Biochemist: The target is a bacterial cyclic nucleotide-binding protein, or possibly one domain of it. What is the site like?

Structural biologist: It is mostly helical, with adjoining loops and a little strand. All the structures and changes in binding here are computed predictions, not measurements.

Biochemist: The target sequence is: MTSRLQEAEVIVWDRLSPFGQAQSFRRHNTIYTPTQPAQTLYLLMSGQVGLHLASREGRLLTMRVVEERQAFGLSVFERDATYDTFAEALTPVRVLAVPRSEVLQAMAEDGTLAMAMLELLGQQRMIVSRRIEEVAFKSVPARLASVLLEMSETQQVAAPQPNRLPRRTHQQLADMINAYRETVTKVINQFRDARLLDVDSSGITLLNPSRLRELAQS

The starting binder, with 70 residues and two helices, is: MTPEQVKKRLAEIQRKLDKNLGKIEKGIAVMLATPQGSPEYIEGFKKVVKAFRKIKKNIRQLQDLLTAAS

The two are predicted to dock like this:
Amino acid sequence: MTSRLQEAEVIVWDRLSPFGQAQSFRRHNTIYTPTQPAQTLYLLMSGQVGLHLASREGRLLTMRVVEERQAFGLSVFERDATYDTFAEALTPVRVLAVPRSEVLQAMAEDGTLAMAMLELLGQQRMIVSRRIEEVAFKSVPARLASVLLEMSETQQVAAPQPNRLPRRTHQQLADMINAYRETVTKVINQFRDARLLDVDSSGITLLNPSRLRELAQS
Amino acid sequence: MTPEQVKKRLAEIQRKLDKNLGKIEKGIAVMLATPQGSPEYIEGFKKVVKAFRKIKKNIRQLQDLLTAAS
């Protein structure tokens, strides 16, 4: 599963990066909004990008954190389509901006690229579907366990160890699972006390992934 | 929405997505089986792009369901 997504990202990068124009964004800059016409596909060179939905009350729902060498902005197929999320630079970010016309032309010339783009849309579908099921049917501890496991499965390029996750604030985790930050703090402490994970200044270590998987499925 | 309503709507959207994903795979297979730039290839690609548009619309329906369930 992860290797198919990694292969798709490599295909997209290799085929489209020659057409990309470098752009930089500072931390917390908005790269695009859901009202903006989707005229650009982005390839992440460095940093991290958060893709968020916004509720009517203005709360953020983080669908994905984009890692280096991954593509985002996959709404370029319809001429007048807008993006379907906000994209926010979570760190200083450098991207390659690929015009929609170059994306469509490359897909027309290369069916392998078209298949890779389909794999990336499949990932988007899977993430949203899992979030829906979690919000509708799962407790906050189950949702947190699920997100932590998902993060380990979608490792960033040059990721260190399988069960080692980059640092995330409790607010970032709360946004990912539609919970209050204070509740996430309590659940993290419960998981630490139960030796399911450990947290230090550089990140999160999953100490017992099999037990976390049991919690995520409950 | 109730959990049952969410489950029913989710299944409906997922069935549409599965159908459209199958159409794209078939369309790409046609592209790969015909000469690049031929009328058949070009028409196949236009159908593939239309199906990608449908998939993106279905994904937006999933996102709308998520915000409604939240």

What happens with binder Arg53 to Asp, in the second helix?

Structural biologist: It far outperforms the start in silico and becomes the baseline, the design that further substitutions build on. Arginine lay against target Phe77 and Glu78 and hydrogen-bonded to the Phe77 backbone, but sat near target Arg100. Aspartate bonds to the target's Arg79 backbone instead, and its negative charge probably suits the neighbourhood of Arg100 better.

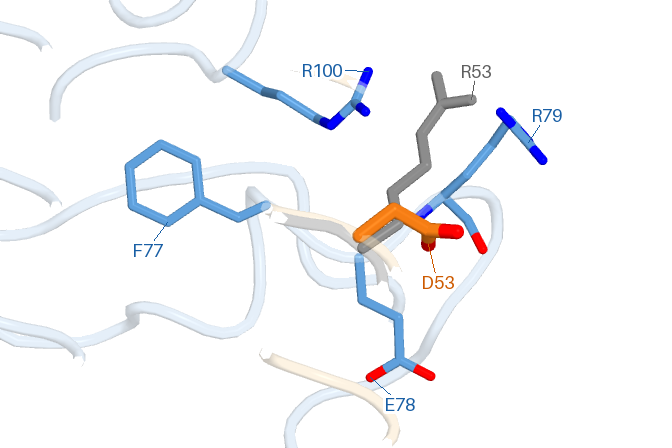
Binder Arg53 to Asp near target Phe77, Glu78, Arg79 and Arg100, with the old side chain gray, the new orange and target residues blue. The close-ups each come from a single predicted structure, whose polar contacts are dashed; the text follows the consensus of the predictions, so the two can differ.

Biochemist: And Asp53 to Trp?

Structural biologist: That underperforms in silico, so aspartate stays. Tryptophan rests against target Glu78, which apparently cannot make up for losing the charge and the backbone hydrogen bond.

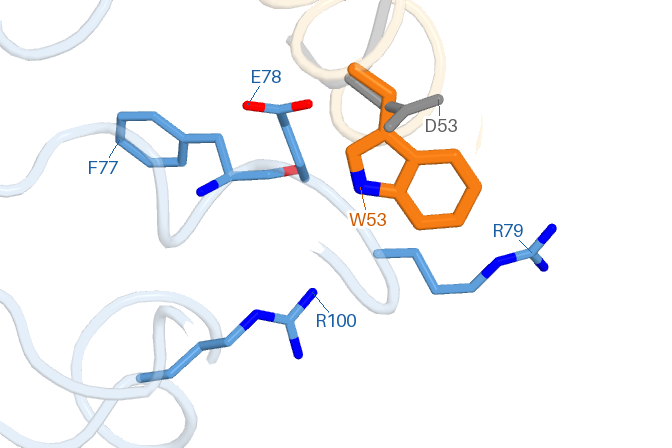
Binder Asp53 to Trp near target Glu78, Arg79 and Arg100.

Biochemist: What about Leu21 to Phe, in the first helix?

Structural biologist: It outperforms the baseline in silico and is carried forward. Leucine touched target Leu118, while the ring also reaches Leu121, Gly122 and Arg125. That wider coverage may help in this design, though the contacts alone do not establish the cause.

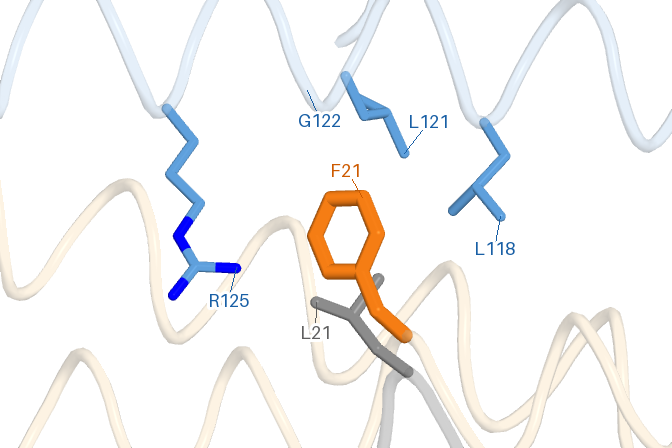
Binder Leu21 to Phe beside target Leu118, Leu121, Gly122 and Arg125.

Biochemist: How does Arg60 to Met fare, in the second helix?

Structural biologist: In silico, it underperforms. Arginine forms a salt bridge with target Glu78 and a hydrogen bond to the Thr82 backbone. Methionine can make neither and retains only contact with Asp84, suggesting that this acidic loop prefers a positive partner here.

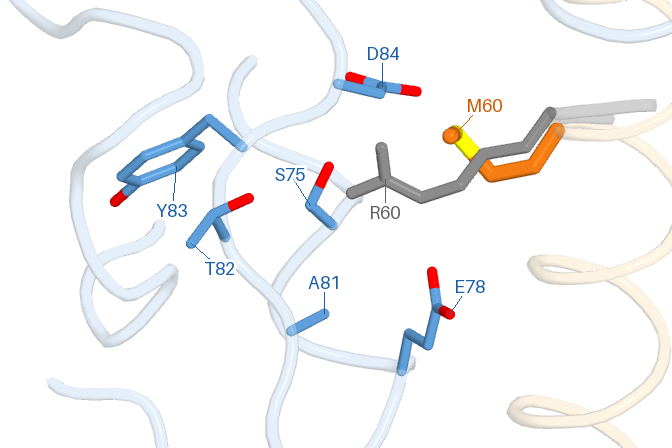
Binder Arg60 to Met near target Glu78, Thr82 and Asp84.

Biochemist: Near that helix's end, Thr67 to Leu?

Structural biologist: The prediction is about level, and threonine stays. Leucine keeps the contact with target Leu53 and adds Ser55, to no evident benefit.

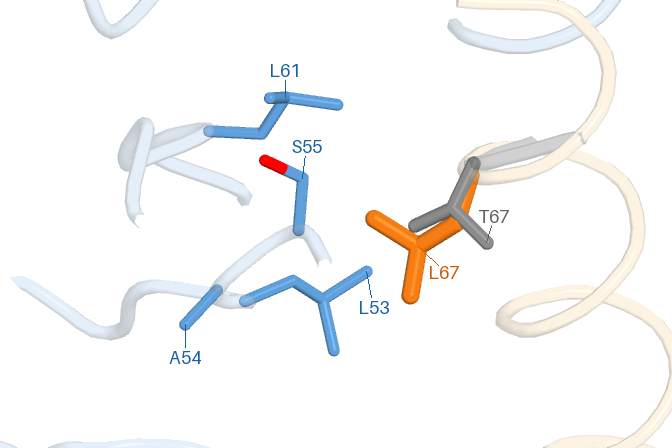
Binder Thr67 to Leu beside target Leu53 and Ser55.

Biochemist: What does Lys56 to Arg do?

Structural biologist: It roughly matches the baseline in silico and is not kept. Both side chains form a salt bridge with target Asp84 and a hydrogen bond with Gln124. Arginine adds polar links to Glu78 and Ser75 but loses Leu74, so either positive residue seems to serve.

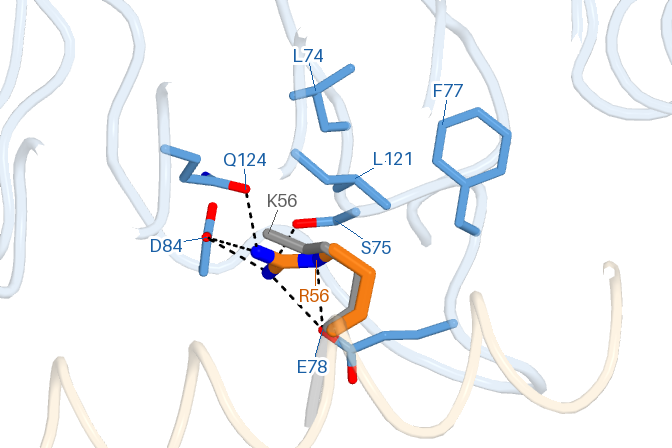
Binder Lys56 to Arg among target Ser75, Glu78, Asp84 and Gln124.

Biochemist: One turn along, Ile59 to Trp?

Structural biologist: This trial underperforms by a wide margin in silico. Isoleucine sits against target Gln124, and tryptophan adds Arg125 and a hydrogen bond to Asp84. However, binder Phe52 loses target Met117 and Leu118, so the bulky ring may disturb the hydrophobic packing nearby.

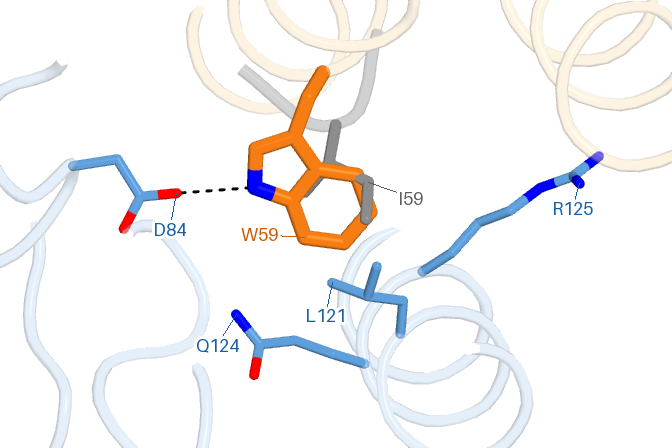
Binder Ile59 to Trp near target Asp84, Gln124 and Arg125.

Biochemist: And Met31 to Thr, late in the first helix?

Structural biologist: There is little computed change, so methionine remains. It only grazes target Met107, Ala108 and Gly111, and threonine makes no lasting contact. The position looks peripheral.

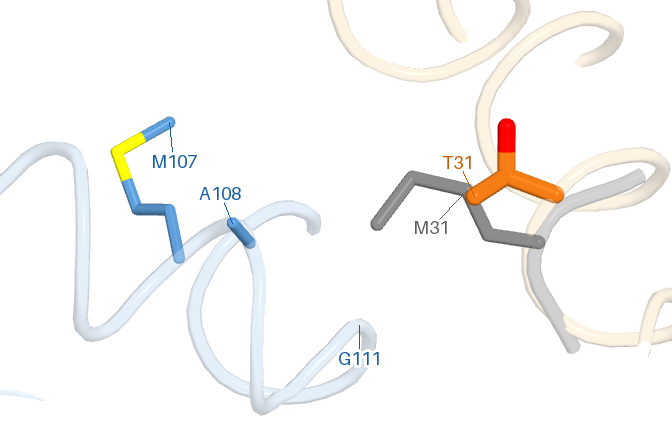
Binder Met31 to Thr near target Met107, Ala108 and Gly111.

Biochemist: What about Ile59 to Lys?

Structural biologist: It heavily underperforms in silico. Lysine trades target Gln124 for salt bridges with Glu78 and Asp84, while binder Lys56 loses target Leu74 and Ser75, and binder Phe52 loses target Met117. The new charge may compete for acidic partners that its neighbours already use.

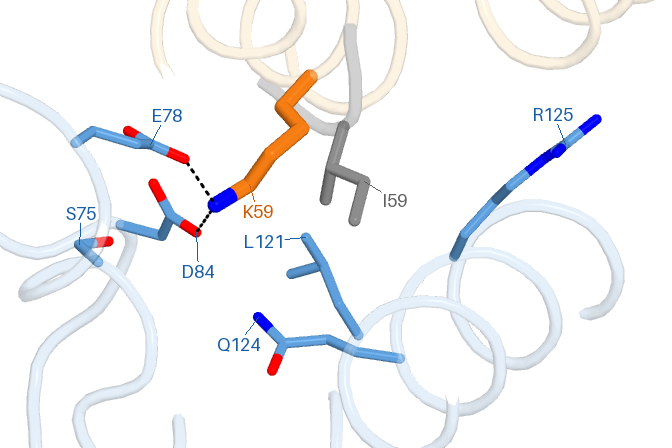
Binder Ile59 to Lys near target Glu78, Asp84 and Gln124.

Biochemist: Further along the second helix, Leu65 to Ala?

Structural biologist: Alanine underperforms in silico. Leucine leans on target Ile132, which a lone methyl group no longer holds, and that lost hydrophobic contact is the likely cost.

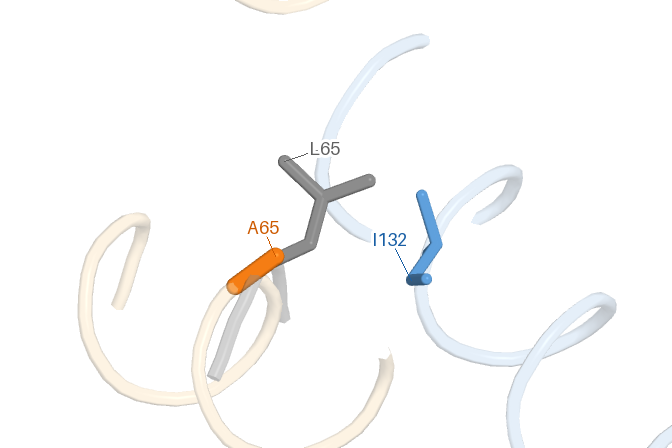
Binder Leu65 to Ala beside target Ile132.

Biochemist: How about one substitution in each helix, Ile28 to Met with Leu62 to Phe?

Structural biologist: The pair greatly underperforms in silico, and the binder sits differently on the target. Position 28 keeps target Met115 but exchanges Gly111 and Ala114 for Leu118 and Glu119. Position 62 keeps target Val128 and Ile132, loses Arg125, and gains Leu53, Leu61 and Arg131. The new shapes may not fit the original arrangement, but neither can be blamed alone.

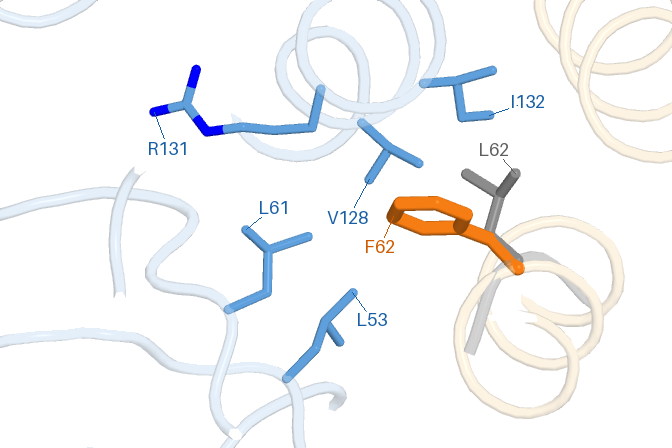
Binder Leu62 to Phe near target Leu53, Val128 and Ile132, with the old binder overlaid on the new pose.

Biochemist: In the first helix, Leu17 to Gln?

Structural biologist: It underperforms the baseline in silico. Both residues touch target Arg125, although binder Leu62 now loses that contact. Leucine may be the better partner for the hydrocarbon stretch of the arginine side chain.

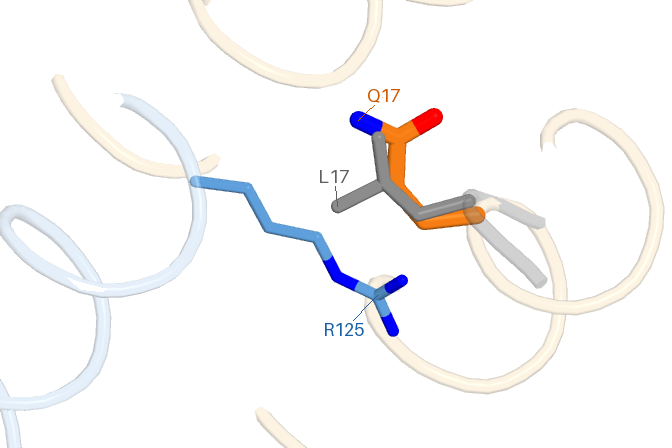
Binder Leu17 to Gln beside target Arg125.

Biochemist: What comes of Ile24 to Ala with Val49 to Leu, again one per helix?

Structural biologist: Together they outperform in silico, and both enter the baseline. Alanine preserves the contact with target Leu118, which binder Ile28 now also reaches. Leu49 brushes target Leu104 and Met107, where valine had no consistent partner. The helices may settle more comfortably, but the trial does not separate the two contributions.

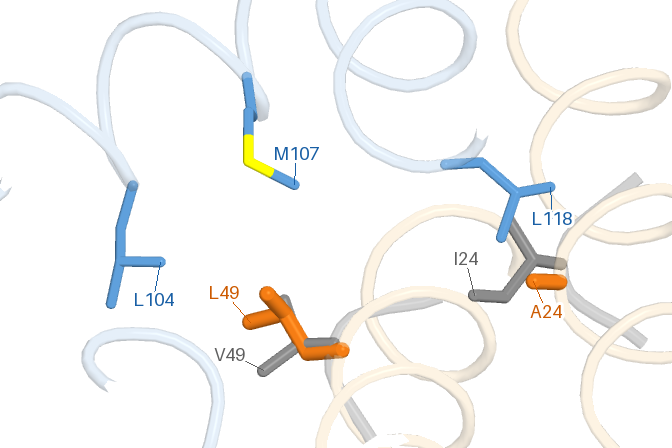
Binder Ile24 to Ala and Val49 to Leu near target Leu104, Met107 and Leu118.

Biochemist: And Met31 to Val?

Structural biologist: It ties, more or less, in silico and is not adopted. Methionine's faint contacts with target Met107, Ala108, Asp110 and Gly111 shrink to Gly111 alone. As with threonine, little seems to depend on them.

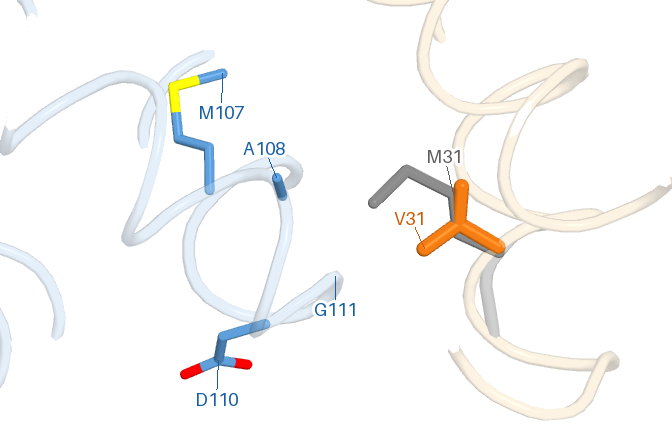
Binder Met31 to Val near target Met107, Ala108, Asp110 and Gly111.

Biochemist: In the second helix, Phe45 to Tyr with Thr67 to Phe?

Structural biologist: The computed result hardly moves, and neither is retained. Tyrosine still meets target Met107 and Ala108 and adds a hydrogen bond to the Leu104 backbone. Phe67 extends from target Leu53 to Ala54 and Ser55. The contacts do not explain why these additions bring no gain.

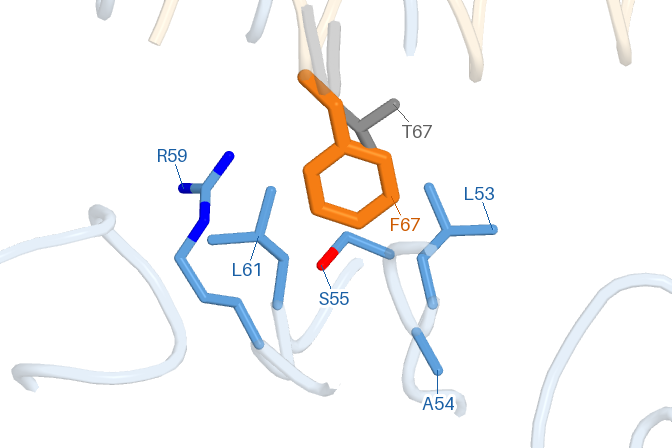
Binder Thr67 to Phe beside target Leu53, Ala54 and Ser55.

Biochemist: What about Gln14 to Asn, in the first helix?

Structural biologist: It runs about even in silico, so glutamine stays. The shorter amide still hydrogen-bonds to target Arg125 but gives up Ser129, suggesting that the serine bond is dispensable.

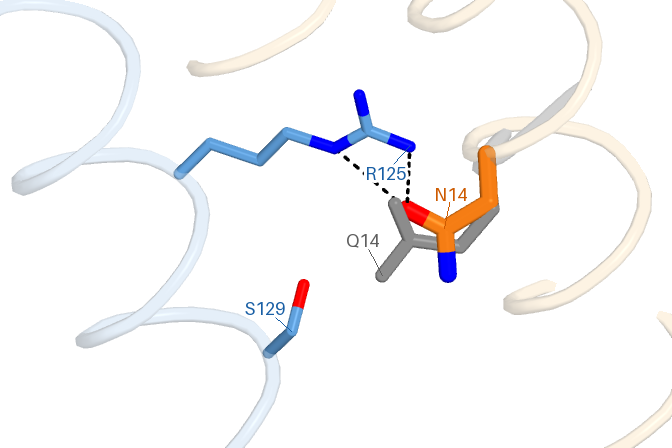
Binder Gln14 to Asn near target Arg125 and Ser129.

Biochemist: How does Phe21 to Val compare?

Structural biologist: The two are predicted to be about equal, and phenylalanine remains. Valine loses target Leu121 and Gly122 and only skims Leu118 and Arg125. Since phenylalanine outperformed leucine, contacts alone cannot explain this. The baseline has since acquired Ala24 and Leu49, which might make the ring less important.

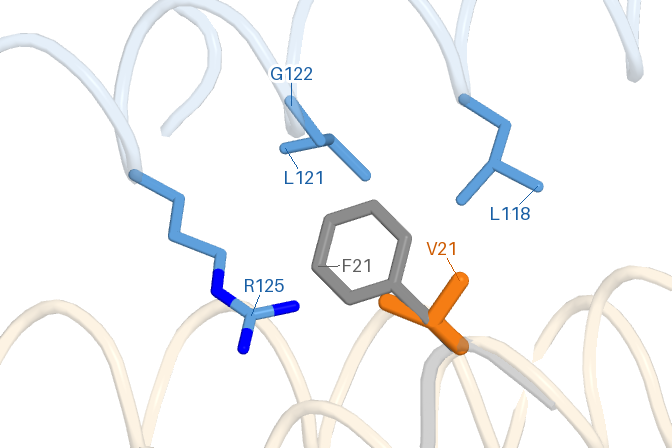
Binder Phe21 to Val beside target Leu118, Leu121, Gly122 and Arg125.

Biochemist: And Leu17 to Lys?

Structural biologist: Lysine underperforms in silico. It still lies against target Arg125, but binder Gln14 loses its hydrogen bonds to that residue. Like charges may repel, though the result with neutral glutamine suggests a broader preference for a nonpolar side chain.

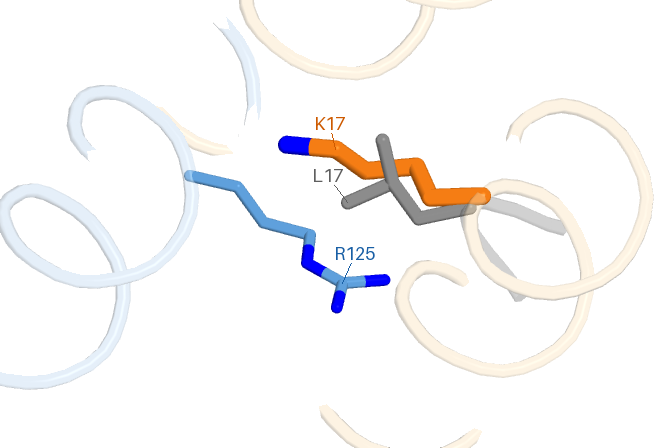
Binder Leu17 to Lys beside target Arg125.

Biochemist: Which design ranks highest overall?

Structural biologist: The one combining Leu21 to Phe, Ile24 to Ala, Val49 to Leu and Arg53 to Asp, which far outperforms the start in silico. Its sequence is: MTPEQVKKRLAEIQRKLDKNFGKAEKGIAVMLATPQGSPEYIEGFKKVLKAFDKIKKNIRQLQDLLTAAS

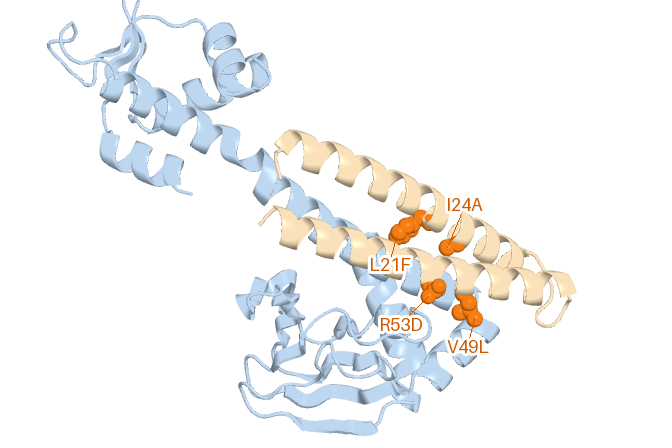
The final complex, with the target pale blue, the binder pale orange and side chains that differ from the start as orange spheres.

Biochemist: So what does this target want from a binder?

Structural biologist: Along the target's helical surface, the predictions favor hydrophobic side chains: binder Leu17 against target Arg125, a compact Ile59 against target Gln124, and Leu65 against target Ile132. Binder Phe52 covers the patch around target Leu118, though it is never varied. Ala24 and Leu49 are favored as a pair, and alongside them position 21 accepts phenylalanine or valine.

At the target loop carrying Glu78 and Asp84, the predictions favor carefully placed binder charges: aspartate at 53, lysine or arginine at 56, and arginine at 60. Binder positions 14, 31, 45 and 67 tolerate the substitutions tried.

They disfavor arginine or tryptophan at 53, polar residues at 17, great bulk or positive charge at 59, trimming Leu65, and combining Met28 with Phe62. Added contacts alone do not ensure stronger predicted binding, especially when neighbouring residues lose theirs.